# Mutating a minibinder against a Chloroflexota peptidase A2 domain

The starting design is an 87-residue helical minibinder that lays its first two helices, and the loop between them, across the strands of its target. That target is a peptidase A2 domain-containing protein from an unclassified Chloroflexota bacterium. Nothing here has been made or assayed, so every structure and binding effect is a prediction.

Target sequence: MTEEPNTWRVNYMLFRGHVSPVVWVHLFRDRAQAIEPAYVDSGAFYSIFDAEVAGALGLDFRRGRRVSVVSAGGQQVPLFLHTVGLQIGIFHIPAEIGFSDQLGIGFNLLGRYSVFNVLQFCFNDRDGELTVSRL

Starting design: MSKLEKKVFFLLSNIIQKYMDKDEKFADIQDELFKEVKKILTEKLNKLWEIEEEGGDEDDEEILEELVEELRREVASKYWELWLKKK

In silico complex, binder last:
């Protein structure tokens, strides 16, 4: 019996001078949605998106669950977690996404928490290809 | 999200990803192009949602083909426009 594919492959994109695993993701909550490029980053524990994205989803980002992360400057800053729908390629999952207006990195990160435990990411830097599979 | 919405987002994002692949010219206009692409994608998905909410009965494949073609045209137009401005 043939089943739906459970693997999605996507090319890296040139991002700030480097071919990188940056992909478009769709965040959604009820009837609100946001479409964002995000760096798939196994070195980040939390997903971190700009606070403006929470606004697009109809969220007051500060009402999320507060955690602390270390900024690029070495200072602790708050990150506010919200559960939202996440679509990446063919996959839809509920994800805990952190929002902040104080991170100075200038782009969104898709991190491990609530994401890498349901989706497996394979990074092929030789071919510049990301493979995503359901666990 | 409906089955059609999932498929539309998947196909539209793949088309965008292809434009943003390994092109040296893209690096010069990347931030601004990301903003325009975000706007275009959001508009297409909102339009699809409105069609579904009103109980439209158009062919799903026809809707998809139209949205994909519109996206290709609009992104290519914005890419070229931004590239010419940066020269």
């Amino acid at each position: 019996m043939t089943e739906e594919p459970n693997t999605w492959r996507v090319n890296y994109m040139l991002f700030r001078g480097h071919v990188s695993p940056v992909v478009w993701v769709h965040l959604f909550r009820d009837r609100a949605q946001a479409i964002e490029p995000a760096y798939v980053d196994s070195g980040a524990f939390y997903s971190i998106f700009d606070a403006e994205v929470a606004g697009a989803l109809g969220l007051d980002f500060r009402r999320g669950r507060r955690v602390s992360v270390v900024s690029a400057g070495g200072q602790q800053v708050p990150l506010f977690l919200h559960t939202v729908g996440l679509q990446i390629g063919i996959f839809h999952i509920p994800a805990e996404i952190g929002f902040s207006d104080q991170l100075g990195i200038g782009f969104n990160l898709l991190g491990r928490y609530s994401v890498f435990n349901v989706l497996q990411f394979c990074f092929n830097d030789r071919d510049g290809e990301l493979t995503v599979s359901r666990l | 999200m409906s089955k059609l919405e999932k498929k539309v987002f998947f196909l539209l994002s793949n088309i965008i990803q292809k434009y943003m692949d390994k092109d040296e010219k893209f690096a010069d206009i990347q931030d601004e192009l990301f903003k325009e692409v975000k706007k275009i994608l959001t508009e297409k998905l909102n339009k699809l949602w409105e069609i579904e909410e009103e109980g439209g009965d158009e062919d799903d494949e026809e809707i998809l083909e139209e949205l994909v073609e519109e996206l290709r045209r609009e992104v290519a137009s914005k890419y070229w426009e931004l590239w010419l401005k940066k020269k």

On binder helix 1, Phe9 rests against target Val25, His26, Ile35 and Gln87, while Gln17 hydrogen-bonds to the backbone of target Asn11 and Val22. On helix 2, Phe34, Val37 and Lys38 gather around target Trp24. Binder Lys38 and Glu53 form salt bridges with target Glu36 and Arg31, respectively.

Each mutant is built on the running best and compared with it. Mutations always refer to the binder.

## 1. Ala27Pro/Leu45Met

This pair is predicted to stabilize the complex and becomes the running best. Both sites lie in helix 2. Pro27 touches target Leu14, as alanine did. Met45 keeps leucine's contact with target Ile35 and trades packing against target Gln33 for a backbone hydrogen bond. Methionine's flexibility may suit this spot, but either mutation could be responsible.

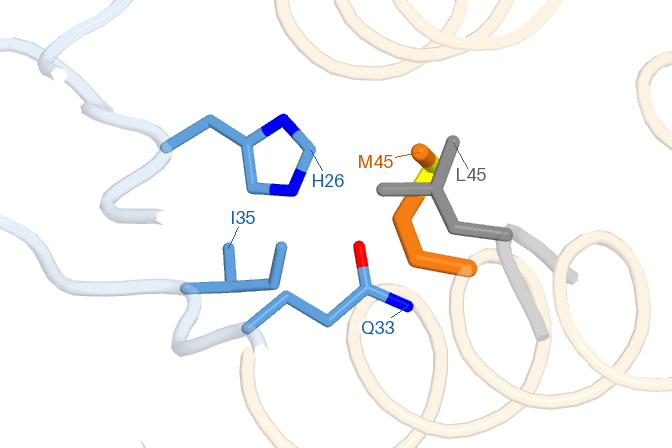
Leu45Met near target His26, Gln33 and Ile35, with the old side chain gray, the new one orange and target residues blue. Throughout, dashed lines are the polar contacts of just the one model drawn; the description keeps to bonds found in a majority of the models.

## 2. Met1Val/Met20Leu

Predicted binding is essentially unchanged, so the running best stays. At the N-terminus, valine retains target Phe28 but loses His26. In the connecting loop, leucine only grazes target Trp24, giving up methionine's packing on target Met13 and its backbone bond to Leu14. These contacts appear dispensable here.

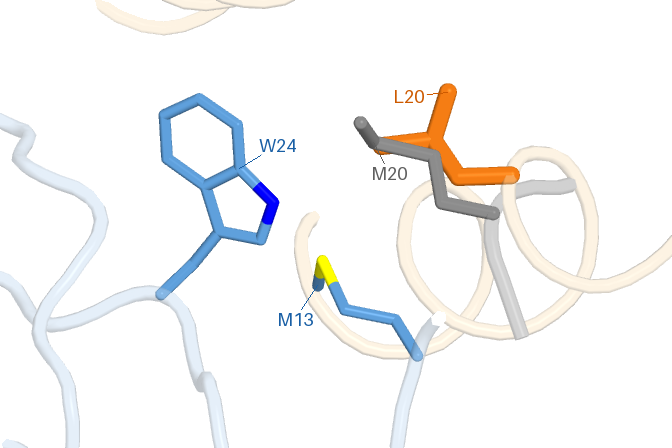
Met20Leu beside target Met13 and Trp24.

## 3. Lys6Leu/Gln17Thr

By the model, this mutant is far less likely to bind, and it is dropped. No reliable placement emerges, so only the old helix 1 contacts offer clues. Lys6 engaged target Gln87 and His92, and Gln17 bonded to the target backbone at Asn11 and Val22. Threonine is probably too short to do the same, though Leu6 may share the blame.

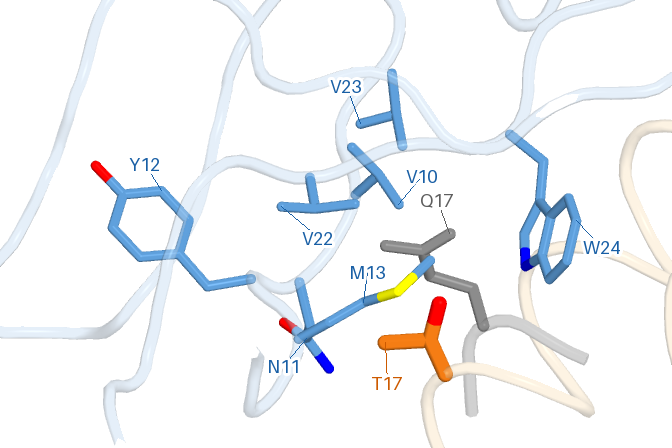
Gln17Thr among target Val10, Asn11, Tyr12, Met13, Val22, Val23 and Trp24.

## 4. Phe10Val

The predicted stability of the complex holds steady, and Phe10 stays. The smaller valine still meets target Gly89 and Ile90 but no longer reaches Trp8. Since this mutation stands alone, it suggests that this helix 1 position can manage without an aromatic ring.

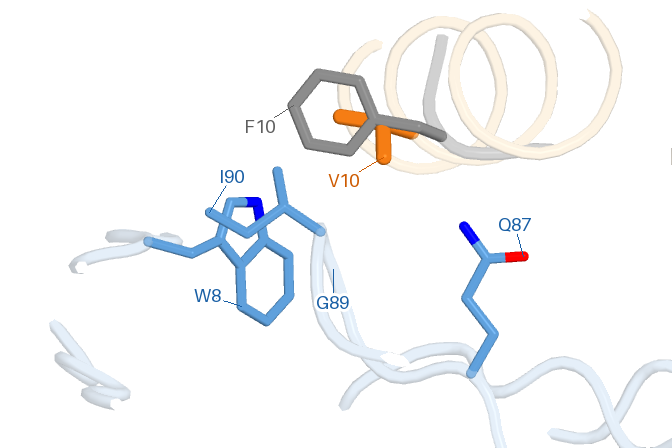
Phe10Val with target Trp8, Gln87, Gly89 and Ile90.

## 5. Lys6His/Phe34Ile

The model finds this mutant more likely to bind, and both mutations carry forward. His6 preserves lysine's contacts, adds packing on target Phe28 and Gln87, and makes a further hydrogen bond to Gln87. An imidazole ring can both pack and bond, which plausibly suits this mixed patch.

In helix 2, Ile34 keeps target Met13, Trp24 and Pro37 but loses Phe107. Binder Asp31 also gains a bond to the backbone of target Arg16, while binder Asp21 leaves target Asn11.

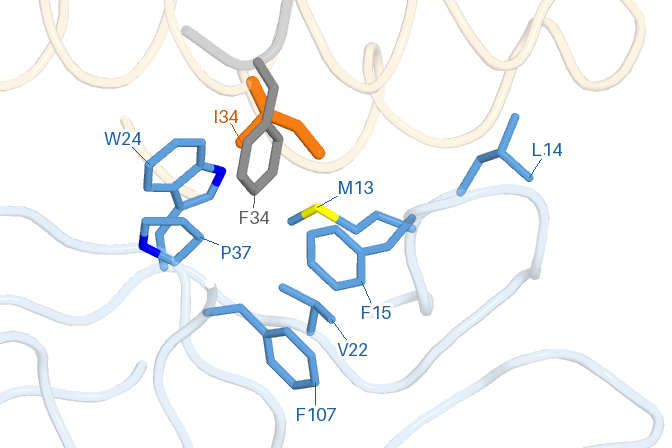
Phe34Ile amid target Met13, Leu14, Phe15, Val22, Trp24, Pro37 and Phe107.

## 6. Phe10Asp/Gln17His/Met45Gln

These mutations are predicted to destabilize the complex severely and are discarded. Again the binder has no trustworthy position. Aspartate puts charge where phenylalanine met target Trp8, Gly89 and Ile90, and glutamine brings polarity to methionine's site by target Ile35. Histidine may not reproduce Gln17's bonds to the target backbone. Any of these could be costly.

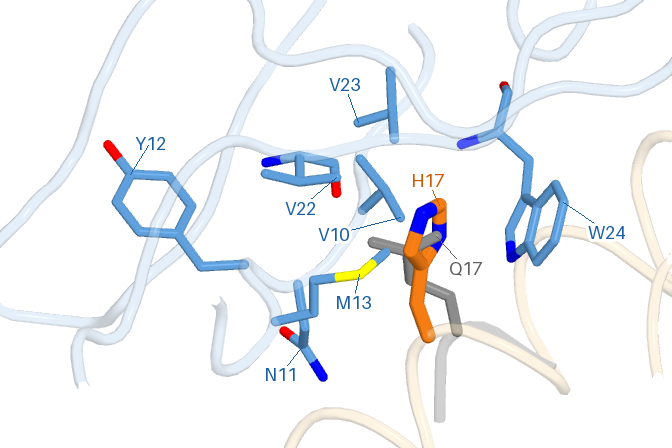
Gln17His surrounded by target Val10, Asn11, Tyr12, Met13, Val22, Val23 and Trp24.

## 7. Phe10Tyr/Ile16Ala

This helix 1 pair is more likely to bind, by the model, and takes over as the running best. Tyr10 meets the same target residues as phenylalanine: Trp8, Gly89 and Ile90. Ala16 largely gives up isoleucine's contact with target Trp24, and binder Asp21 returns to target Asn11. The contacts do not clearly explain the gain.

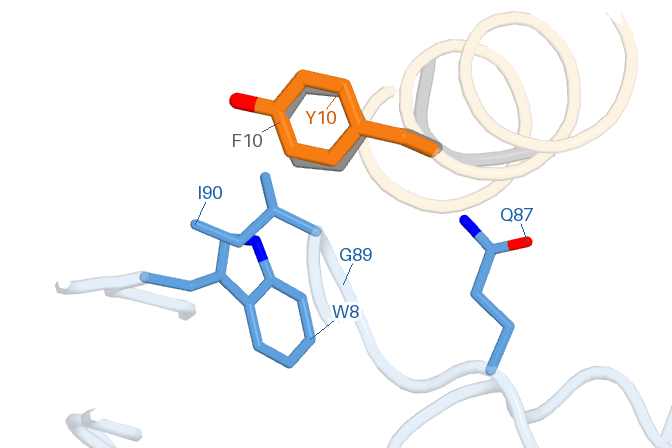
Phe10Tyr against target Trp8, Gln87, Gly89 and Ile90.

## 8. Met20Gln/Leu33Phe

The pair is predicted to destabilize the complex and is set aside. Gln20 retains the loop's packing on target Met13 and makes a backbone bond to target Leu14. Position 33, in helix 2, has no lasting target contact with either side chain. Phenylalanine might crowd the binder's own core, but the interface offers no explanation.

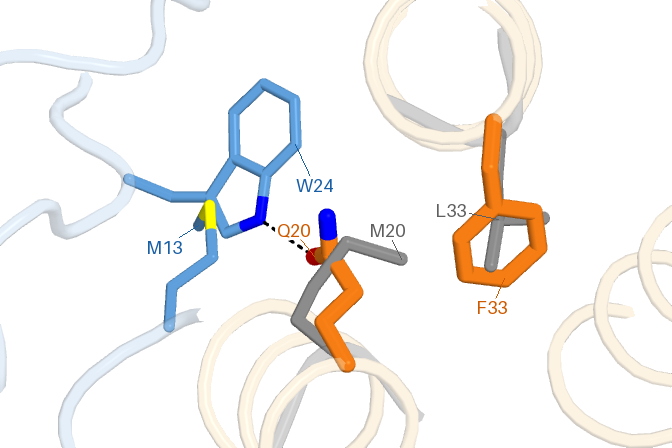
Met20Gln and Leu33Phe, shown with target Met13 and Trp24.

## 9. Ser13Gln/Val37Ala

Binding becomes much less likely in the model, so neither mutation is kept. On helix 1, Gln13 packs against target Trp24, which serine only brushed. On helix 2, Ala37 still touches that ring but offers less hydrophobic surface than valine. Binder Ile34 loses the ring, and the hydrogen bonds from binder Asn14 to target Trp8 and from binder Gln17 to target Val22 disappear.

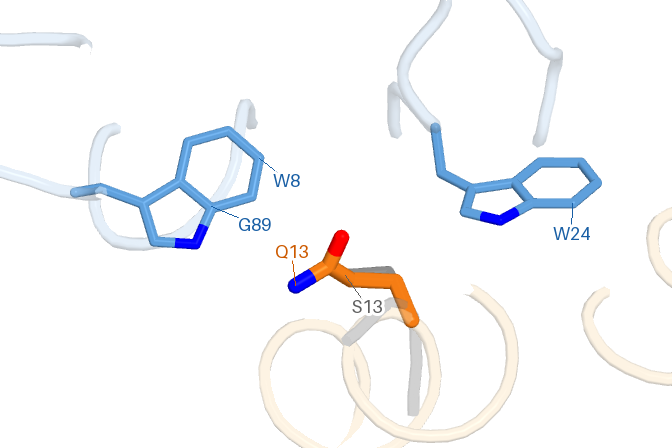
Ser13Gln near target Trp8, Trp24 and Gly89.

## 10. Lys22Arg/Leu41Met

The complex is predicted to be about as stable as before, and the running best stands. Lys22 in the loop had no steady partner, and arginine merely skims target Leu14. In helix 2, Met41 covers target Trp24 and Ile35 just as leucine did. Binder Ala16 gains target Trp24, while binder Tyr10 loses target Trp8.

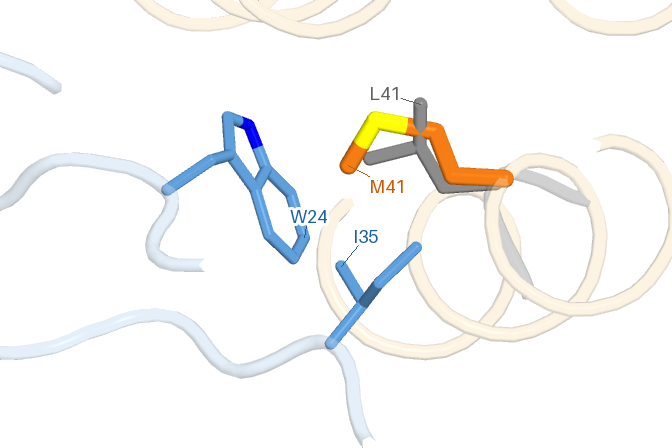
Leu41Met next to target Trp24 and Ile35.

## 11. Met1Ala/Gln30Ala/Trp49Ile

This trio is predicted to stabilize the complex and becomes the running best. Ala1 keeps target Phe28 but loses His26. In helix 2, Ala30 touches target Leu14 as glutamine did, and Ile49 retains target Gln33 while releasing tryptophan's other partners, Arg31 and Ala32. Bulk seems unnecessary at these sites, although lost contacts do not themselves explain an improvement.

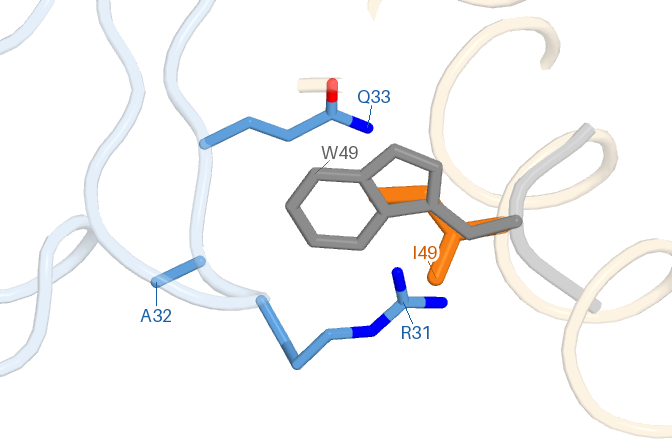
Trp49Ile alongside target Arg31, Ala32 and Gln33.

## 12. Met20Gln/Leu41Met

The model rates binding about equally likely, and neither mutation is adopted. Gln20 matches methionine's contacts with target Met13 and Leu14, and Met41 matches leucine's with target Trp24 and Ile35. Glutamine's acceptability here points toward Leu33Phe as the problem in mutant 8, though the surrounding sequence differs.

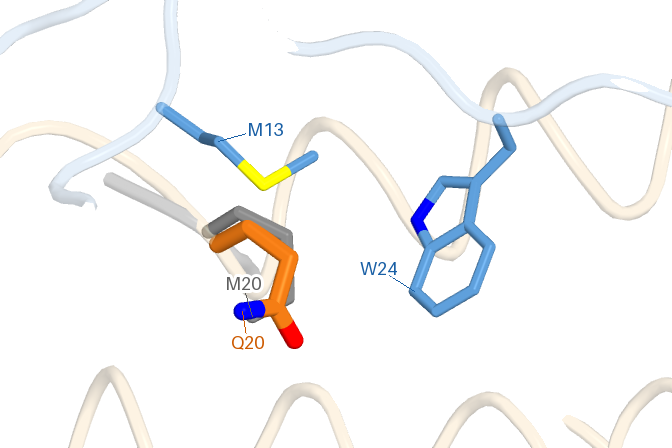
Met20Gln by target Met13 and Trp24.

## 13. His6Leu/Met45Tyr

This mutant is predicted to destabilize the complex greatly and is rejected. Leu6 keeps histidine's packing and backbone bond, but its hydrocarbon side chain cannot hydrogen-bond to target Gln87. Tyr45 adds packing on target His26 and Gln33 yet loses methionine's backbone bond to Gln33. Farther along, binder Ile49 and Glu53 lose their packing on target Gln33 and Arg31, as if the bulky ring were lifting helix 2.

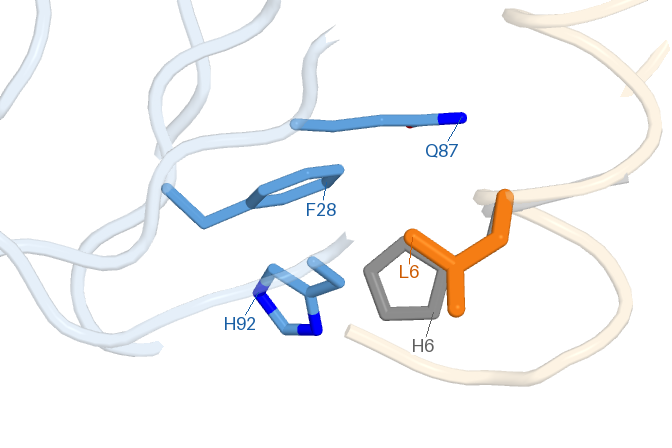
His6Leu with target Phe28, Gln87 and His92.

## 14. Asp21Ile

This single loop mutation makes binding more likely, by the model, and is carried forward. Aspartate scarcely reached target Leu14, whereas Ile21 forms a backbone-to-backbone hydrogen bond with it, taking over from binder Met20. Met20 now packs on target Trp24, while binder Ser13 and Lys22 lose contact with target Trp24 and Val19. Because the new bond involves no side chain, isoleucine probably helps by favoring a different loop shape.

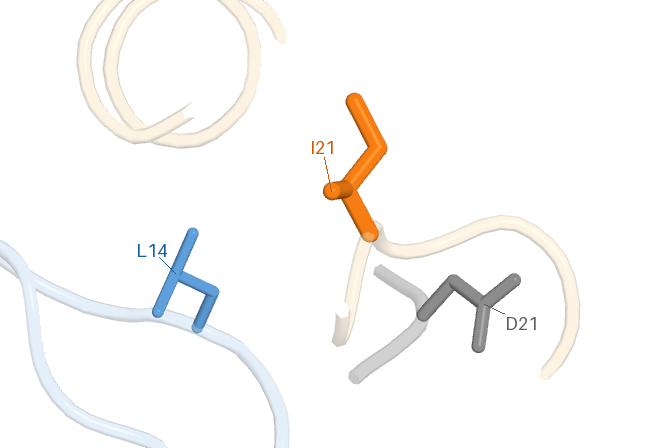
Asp21Ile beside target Leu14.

## 15. Ser13Gln/Leu41Met

Predicted binding barely moves, leaving the running best in place. Met41 again mirrors leucine. As in mutant 9, Gln13 packs on target Trp24, and binder Asn14 and Gln17 lose their bonds to target Trp8 and Val22. Those losses are tolerated here, which implicates Val37Ala in the earlier drop without proving it.

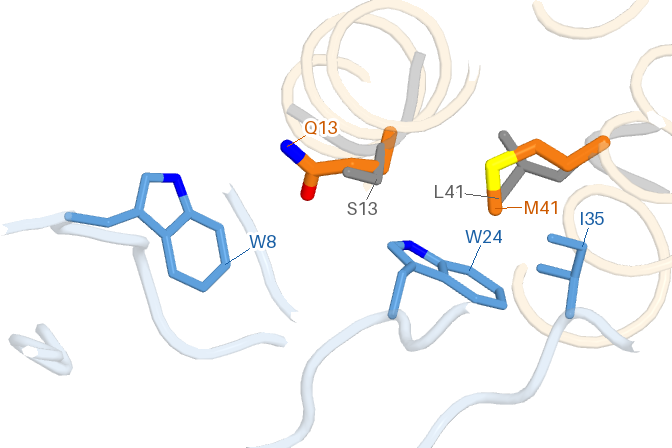
Leu41Met and Ser13Gln with target Trp8, Trp24 and Ile35.

## 16. Glu5Gln/Leu41Met/Glu74Lys

By the model, this mutant is less likely to bind, and it is not kept. Position 5 in helix 1 hardly touches target Gln87 either way, position 74 in helix 3 has no steady target contact, and Met41 keeps target Trp24 and Ile35. Binder Met20 loses Trp24 and binder Met45 its bond to target Gln33, although binder Ala16 and Gln17 gain contacts with Trp24. Since Met41 was tolerated before, the charge changes are plausible suspects.

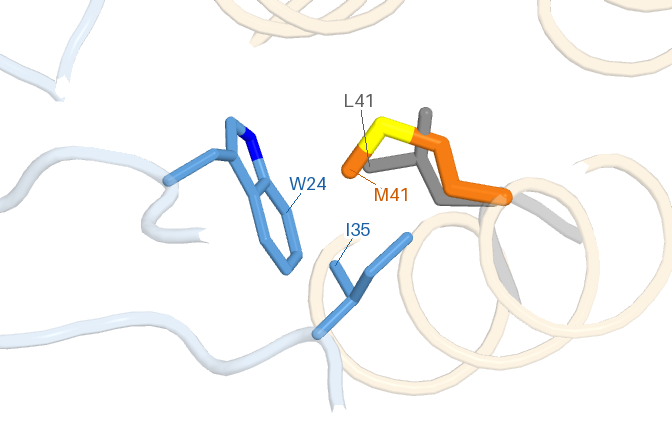
Leu41Met against target Trp24 and Ile35.

## The resulting design

The best design overall is mutant 14, which carries Met1Ala/Lys6His/Phe10Tyr/Ile16Ala/Asp21Ile/Ala27Pro/Gln30Ala/Phe34Ile/Leu45Met/Trp49Ile. The model finds it far more likely to bind than the starting design and is confident in its interface.

Final sequence: ASKLEHKVFYLLSNIAQKYMIKDEKFPDIADELIKEVKKILTEKMNKLIEIEEEGGDEDDEEILEELVEELRREVASKYWELWLKKK

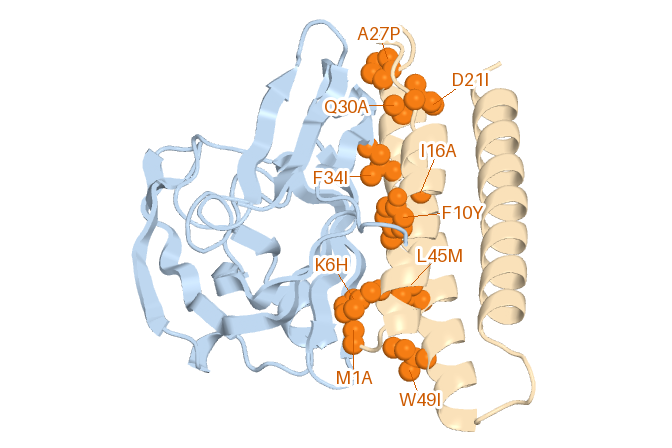
The whole final complex, with the target pale blue, the binder pale orange and side chains that differ from the start as orange spheres.

## What this target wants from a binder

The predictions favor hydrophobic cover over target Trp24 and Ile35, supplied by binder Phe9, Ile34, Val37, leucine or methionine at 41, and Met45. Around it they favor well-placed polar groups: His6 at target Gln87, Gln17 at the target backbone, and the Lys38 and Glu53 salt bridges, though those bridges were never varied. Isoleucine at 21, whose backbone pairs with target Leu14, is the only gain traced to one mutation. Position 10 accepts valine or an aromatic ring, and positions 1, 16, 30 and 49 need little bulk.

The predictions argue against replacing Gln17, shrinking Val37, or placing leucine at 6, aspartate at 10, or tyrosine or glutamine at 45. Each of these appeared only alongside other mutations, so each is a caution about a combination and may be harmless alone.